# Substitutions in a minibinder against a DsrE family protein

The starting design was a 90-residue minibinder, set against a DsrE family protein from Actinomycetota.

Target sequence: MNTVILTARDPLRAGDGPHAGRAARDLAVEGHEVVLVLLEDAVVLARAGHRDAVVLEEALHAGVQVLAEEDALERRAVPRVGEGVKTTGMSEVVDLLFGWSARQAWL

Starting binder sequence: LKSREIRVKAEEIDSLPEEQKELAEYARENPDKGFPLIKIKVDKETKKAILAFYDPKTDITDLQLIDASGDPEVAKLLELMAEKFEKANQ

Co-folded model of the target and the binder:
Amino acid sequence: MNTVILTARDPLRAGDGPHAGRAARDLAVEGHEVVLVLLEDAVVLARAGHRDAVVLEEALHAGVQVLAEEDALERRAVPRVGEGVKTTGMSEVVDLLFGWSARQAWL
Amino acid sequence: LKSREIRVKAEEIDSLPEEQKELAEYARENPDKGFPLIKIKVDKETKKAILAFYDPKTDITDLQLIDASGDPEVAKLLELMAEKFEKANQ
Repeated sequence: MNTVILTARDPLRAGDGPHAGRAARDLAVEGHEVVLVLLEDAVVLARAGHRDAVVLEEALHAGVQVLAEEDALERRAVPRVGEGVKTTGMSEVVDLLFGWSARQAWL
Repeated sequence: LKSREIRVKAEEIDSLPEEQKELAEYARENPDKGFPLIKIKVDKETKKAILAFYDPKTDITDLQLIDASGDPEVAKLLELMAEKFEKANQ
């Protein structure tokens, strides 16, 4: 089942940890096709060299496609995303949600 | 980003607040829209949205209530989704 998980939470500010990344990894391990979209402050997690990027590395290893929204990256001065993370535009996210996704989770 | 999920069976729809009931009824009446999101409503002033999904296999309506008032980039995404949905239904 094609699943999109969207998150705007910076795990450092939220205090809950990388909840959306773990959910994405777990669904991919179960055999779902998963895209994790990082919005707002969540894009900071994708910064190259980020110490707390373990959750993203585990999600990527499980087969999750990780996308970081390009305007959010620019506004937060994240010039380079980590290995395996791709950048995306807002209109591409809309198309993904309408054309590709069978299920969405907003976390 | 604050969100809440409400999963309801058909017999439970009448107990929903009016706006949620309207979206749940629409979702159940339009199961073949070609993707899981059957209906979206966005309040541009409050930046709150309701997304309605329907699964005909289980006869469950899934409502996601999203409060993007603190997340202007998410609010923009929701508004773009609502615009695309509205154009697709014309």

The binder's helix 3 lay across a hydrophobic surface formed by the target's M90, V93, V94, L97, F98 and W106. Near the start of that helix, binder E73 formed salt bridges with target R75 and R76. The binder's sheet met the target's last strand, where binder S3 and Q64 hydrogen-bonded to the backbone of target W106 and Q104, respectively.

All structures and binding changes here were computed, not measured in the lab. Each variant was built on the current lead, initially the starting design, and replaced it only if predicted to bind better.

## I66S+L77V

Binder I66, in strand 4, touched target W106, while L77, in helix 3, touched target M90, V93 and W106. The I66S+L77V form was predicted to perform far worse than the current lead. No reliable pose emerged. Shrinking both side chains probably left W106 poorly covered.

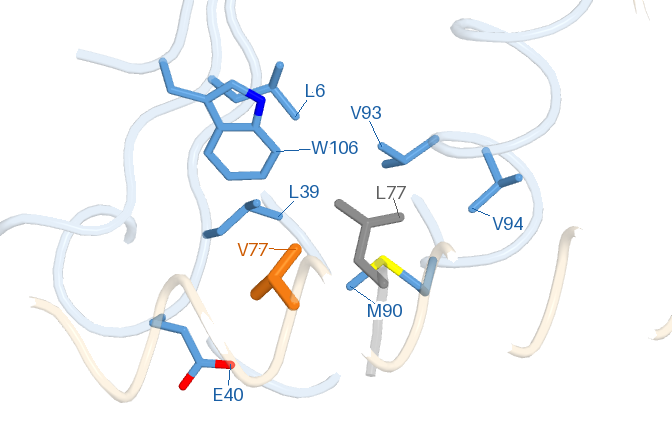
L77V near target M90, V93 and W106, with the old side chain gray, the new one orange and target residues blue. Throughout, dashed lines are the polar contacts of just the one model drawn; the discussion ignores those that don't recur across predictions.

## L1M+L78F

The binder's terminal L1 rested on target A8 and W106, and L78, in helix 3, also met W106. Here L1M+L78F lowered predicted binding. Both new residues kept those partners, and binder F53 and D62 gained contacts with target R103, so the contacts did not explain the decline.

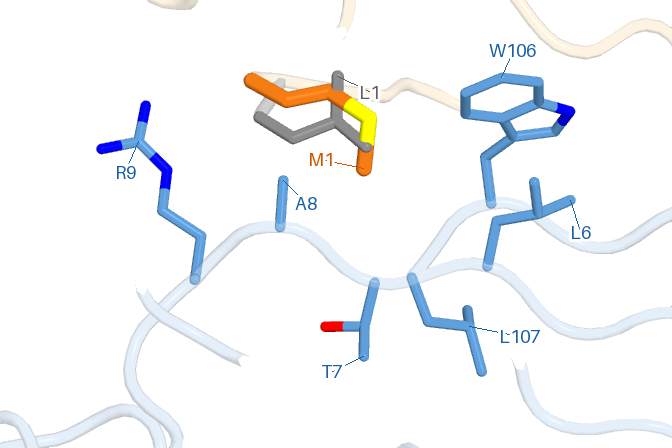
L1M near target A8 and W106.

## M81N

From helix 3, binder M81 reached target V94, L97, F98 and W106. M81N was flagged as probably binding far more loosely than the current lead. The complex had no dependable pose. A short, polar asparagine presumably could neither fill this greasy pocket nor satisfy its hydrogen bonds there.

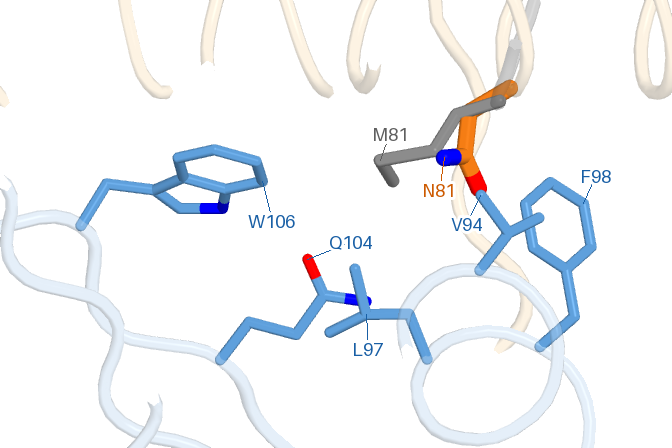
M81N laid onto the earlier pose, near target V94, L97, F98 and W106.

## D71P+L77K+L80E

Binder loop residue D71 lay against the like-charged target E40. In helix 3, L77 covered target M90, V93 and W106, and L80 touched M90 and V94. Together, these substitutions greatly weakened the predicted interaction. The binder could not be placed with confidence. Burying two charges against hydrophobic residues was a likely cause, though the proline may have contributed.

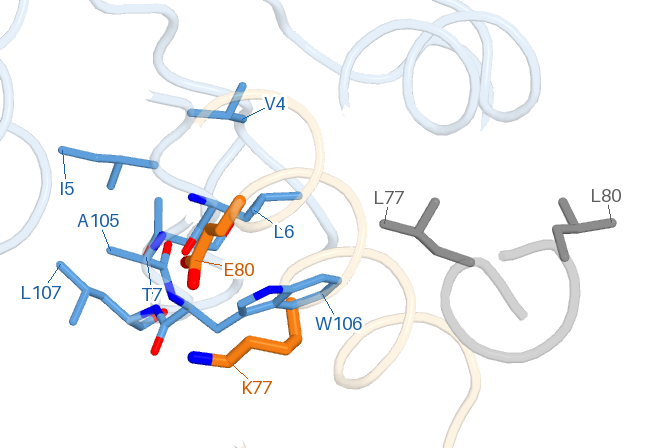
L77K and L80E laid onto the earlier pose, with target L6, A105 and W106.

## A88L

Binder A88, late in helix 3, had no consistent target contact. Following A88L, the target was expected to be bound better than by the current lead, and this variant took over. Leucine reached target F98, although binder L1 lost target A8. The longer side chain probably extended the helix's hydrophobic face over the aromatic ring.

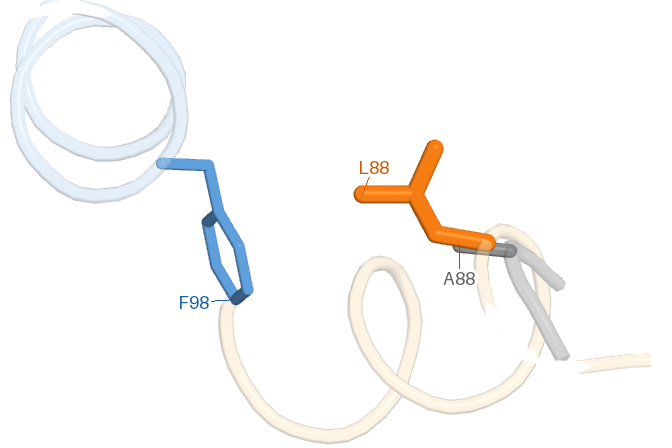
A88L beside target F98.

## L1Q+P36R+L80E

Binder L1 now touched target W106 and L107, loop residue P36 grazed target L97, and L80 rested on target M90. With these substitutions, predicted engagement was severely impaired. No trustworthy pose resulted. Each placed a polar or charged group beside hydrophobic surface, and any could have been responsible.

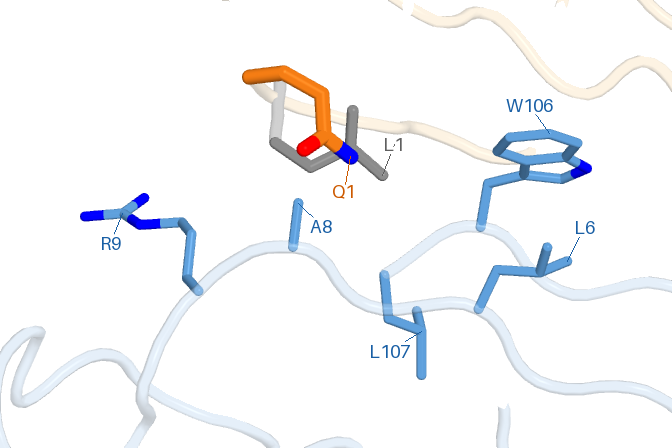
L1Q laid onto the earlier pose, near target W106 and L107.

## S3L+E73M

Binder S3, in strand 1, hydrogen-bonded to the backbone of target W106. E73 contacted target E40 and paired with target R75 and R76. The S3L+E73M form performed far worse than the current lead in the predictions. L3 lay against W106 without the hydrogen bond, and M73 touched E40 and target M90 without the salt bridges. Nonpolar contact apparently could not replace these polar interactions.

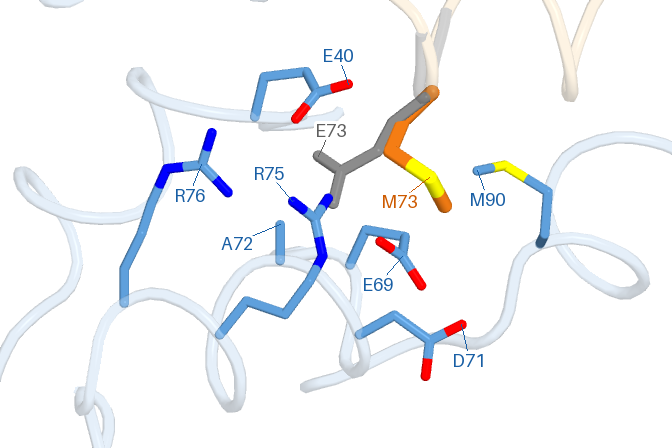
E73M near target E40, R75, R76 and M90.

## L1M+E73I+L77K

Binder L1 touched target W106 and L107, E73 paired with target R75 and R76, and L77 covered target M90, V93 and W106. Here the substitutions sharply lowered predicted binding. The pose became uncertain. Removing a complementary charge while adding one to the hydrophobic face was a plausible explanation.

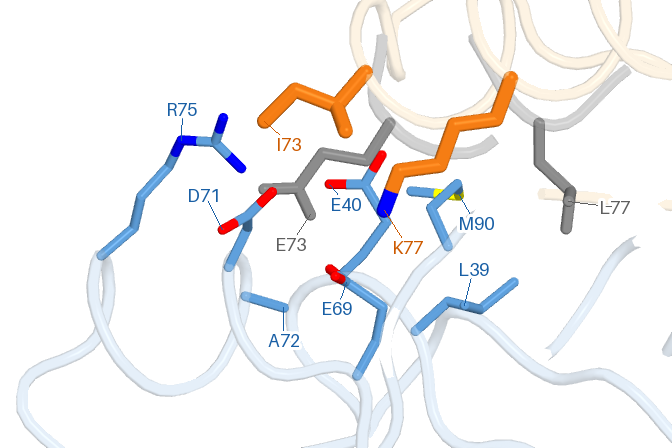
L77K and E73I laid onto the earlier pose, near target E40, R75 and M90.

## E5K+Q64L

Binder E5, in strand 1, formed a salt bridge with target R103. Q64, in strand 4, hydrogen-bonded to the backbone of target Q104 and W106. Predicted binding was probably indistinguishable from that of the current lead, which stayed. K5 had no lasting contact, and L64 leaned on W106. Either the lost bonds mattered little or the new packing offset them.

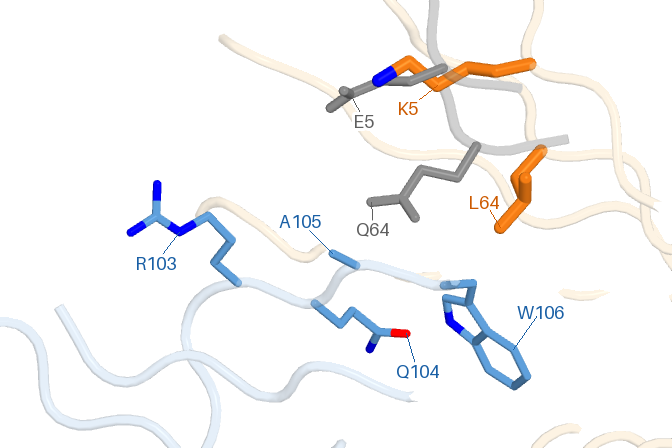
Q64L and E5K near target R103, Q104 and W106.

## D71L

Binder D71 sat against target E40, acid beside acid. D71L left the predicted interaction essentially alone and was not kept. Leucine still touched E40, and binder K76 gained a salt bridge with the target's own D71, but binder V74 lost target W106. Relieving the repulsion apparently was not enough.

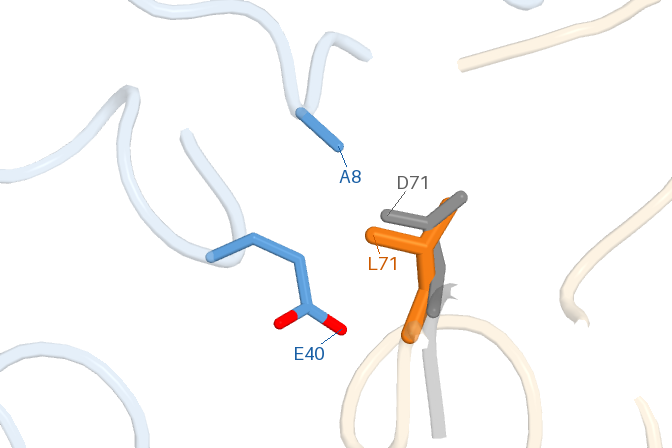
D71L near target A8 and E40.

## V42F+D71L+A82D

Binder D71 again lay against target E40, whereas V42, in strand 2, and A82, in helix 3, had no regular target partners. Following these substitutions, the target was predicted to be bound better, and the variant became the current lead. L71 touched E40, while F42 and D82 stayed off the interface. Since D71L alone had been neutral, an indirect effect of the other substitutions seemed possible, but the contacts gave no clear explanation.

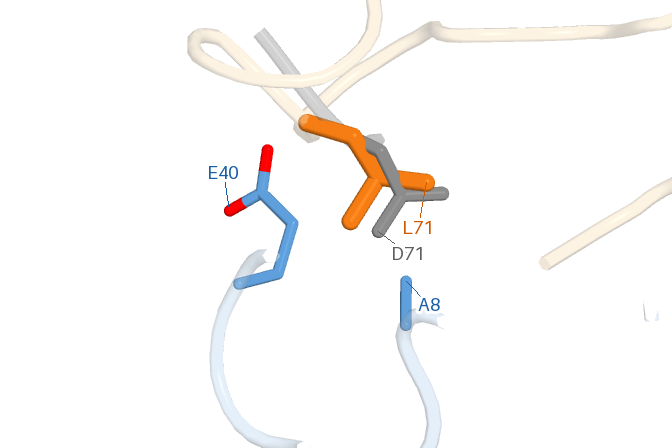
D71L, from this combined variant, near target A8 and E40.

## I66F

Binder I66 supported target W106 from strand 4. With I66F, predicted engagement was preserved, and the current lead stood. Phenylalanine kept that contact. Binder S3 lost its hold on W106, while binder I38 and L77 gained target F98 and M90, respectively. The position seemed to accept a larger hydrophobic group without net benefit.

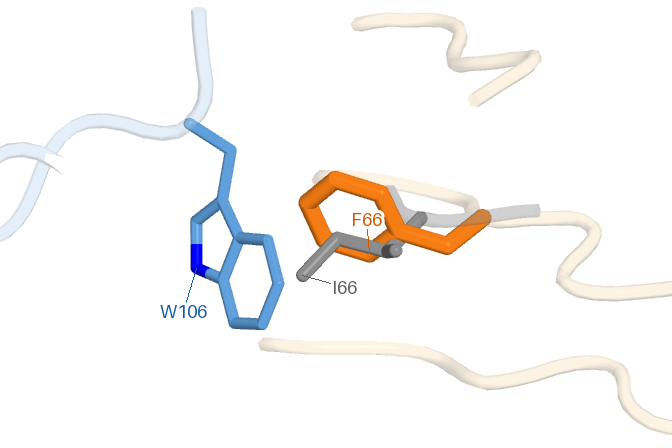
I66F beside target W106.

## E73P

Binder E73 formed salt bridges with target R75 and R76 and a hydrogen bond from its backbone to target E40. The E73P form was predicted to perform worse than the current lead. Proline touched only E40. Having neither a charge nor a backbone NH, it gave up both kinds of bond, which probably explained the decline.

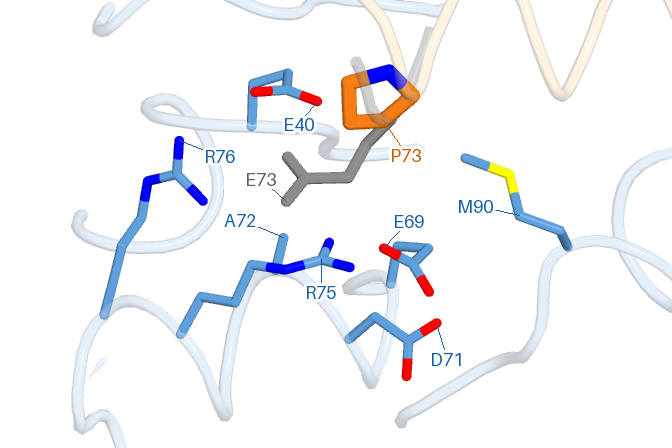
E73P near target E40, R75 and R76.

## F35K+L71N

In the binder's loops, F35 touched target G99 and L71 touched target E40. Here F35K+L71N raised predicted binding and became the current lead. K35 made no persistent contact, while N71 hydrogen-bonded to E40 and binder V74 regained target W106. A neutral hydrogen-bond donor plausibly suited the glutamate, though its share could not be separated from that of F35K.

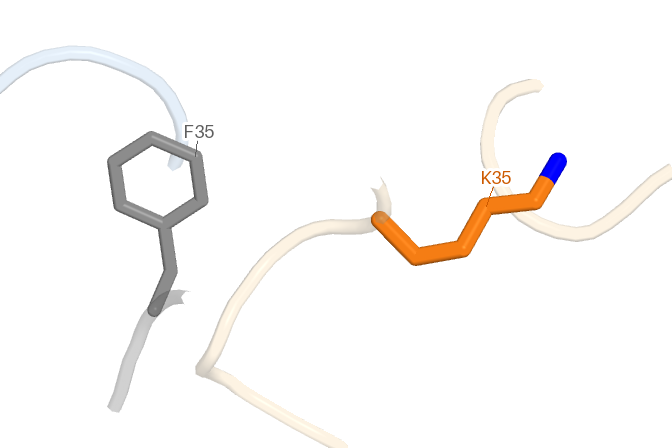
F35K, with the old binder laid onto the new pose and no target residue close enough to draw.

## R7L+E73K

Binder R7, in strand 1, lay near the like-charged target R103, and E73 paired with target R75 and R76. R7L+E73K was flagged as probably binding more loosely than the current lead. L7 had no stable partner. K73 found a salt bridge with target D71 but brought positive charge close to R75. Losing the arginine pairings likely outweighed any relief at position 7.

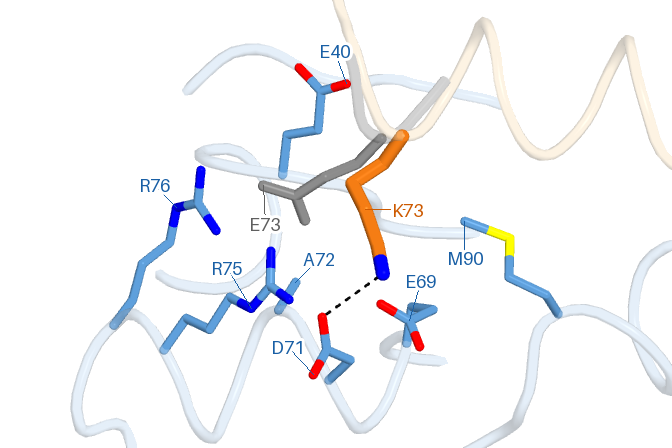
E73K near target D71, R75 and R76.

## L1Q+L51M+V74F

Binder L1, L51 in strand 3 and V74 in helix 3 all touched target W106, and V74 also met target E40. These substitutions weakened the predicted interaction. Q1 only brushed the target, M51 kept W106, and F74 touched W106 and target L39 while retaining its backbone bond to E40. Poorer terminal packing or crowding by phenylalanine could have been responsible.

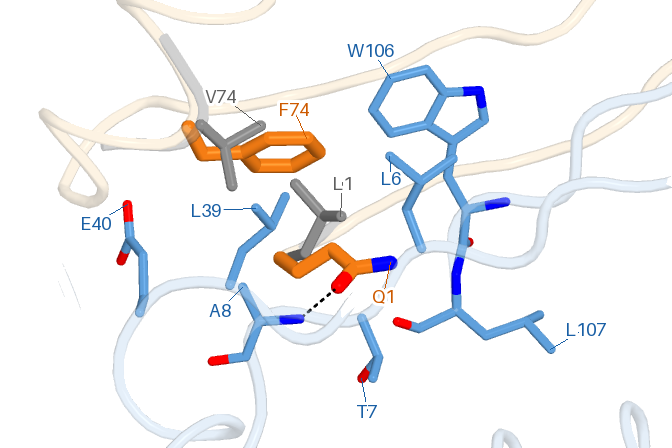
V74F and L1Q near target L39, E40, W106 and L107.

## I38E+I40V+V74F

In strand 2, binder I38 touched target L97, F98 and Q104, and I40 grazed F98. V74 met target E40 and W106. Following these substitutions, the target was expected to be bound far worse than by the current lead. E38 kept only Q104, V40 still skimmed F98, and F74 pressed against target L6, T7, A8, L39 and W106. A charge beside the hydrophobic patch was probably costly, and the bulky ring may have added strain.

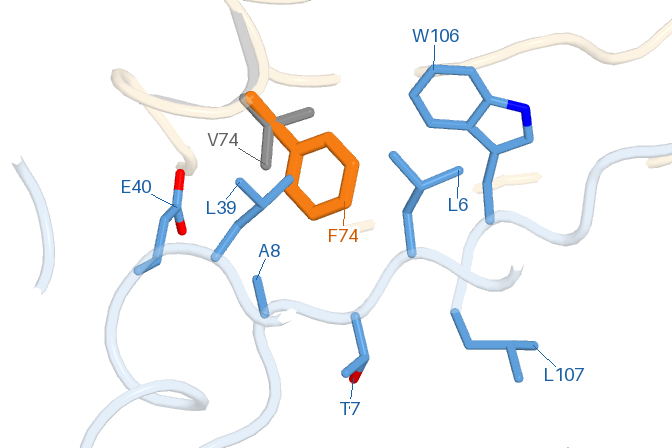
V74F near target L6, T7, A8, L39 and W106.

## K76F+L78S

In helix 3, binder K76 lay against target M90 and L78 against target W106. With K76F+L78S, predicted engagement was badly impaired. No convincing pose remained. Serine probably removed hydrophobic support from W106, although an effect of K76F could not be excluded.

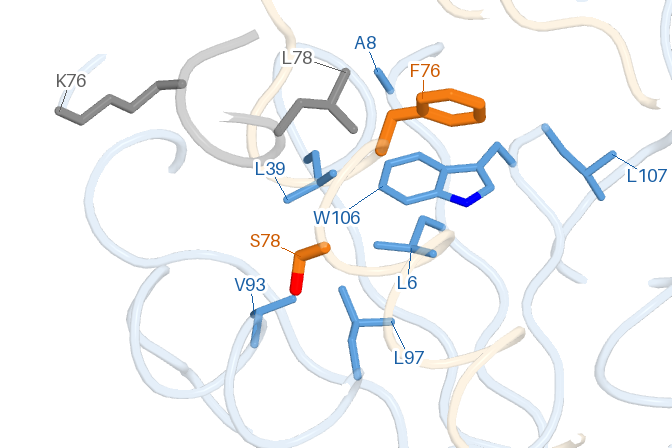
K76F and L78S laid onto the earlier pose, near target V93, L97 and W106.

## What this target wants from a binder

The best design overall was the F35K+L71N variant, which differed from the start by F35K+V42F+D71N+A82D+A88L. It had a confidently modelled interface and was predicted to bind far better than the starting design.

Final binder sequence: LKSREIRVKAEEIDSLPEEQKELAEYARENPDKGKPLIKIKFDKETKKAILAFYDPKTDITDLQLIDASGNPEVAKLLELMDEKFEKLNQ

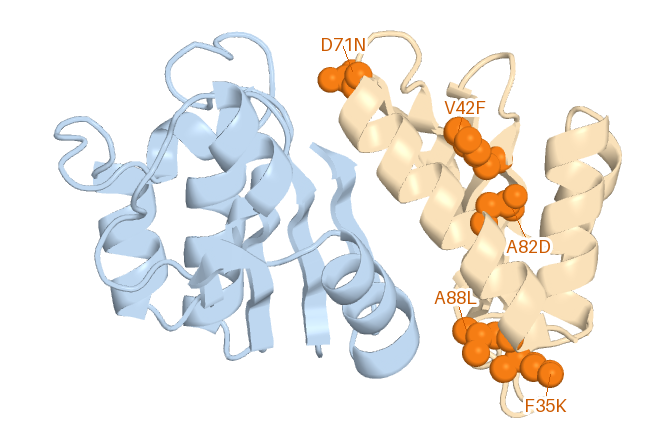
The final complex, with the target pale blue, the binder pale orange and side chains that differ from the start as orange spheres.

The predictions favored a continuous hydrophobic face on helix 3, with binder L77, L78, L80, M81, F85 and L88 covering the target's M90-to-F98 helix and W106. The clearest evidence came from the single substitutions M81N and A88L. Binder I38 and I66 added hydrophobic support from the sheet, and position 66 also accepted phenylalanine.

At the polar edge, the predictions favored glutamate at binder position 73, its side chain facing target R75 and R76 and its backbone bonding to target E40. Asparagine at binder position 71 also fitted beside E40, though it was never tested alone.

They disfavored charged or small polar residues on the hydrophobic face, replacement of binder E73 and, less certainly, phenylalanine at binder position 74. Much of that evidence came from combined substitutions, so it spoke more firmly about these surfaces than about any one residue.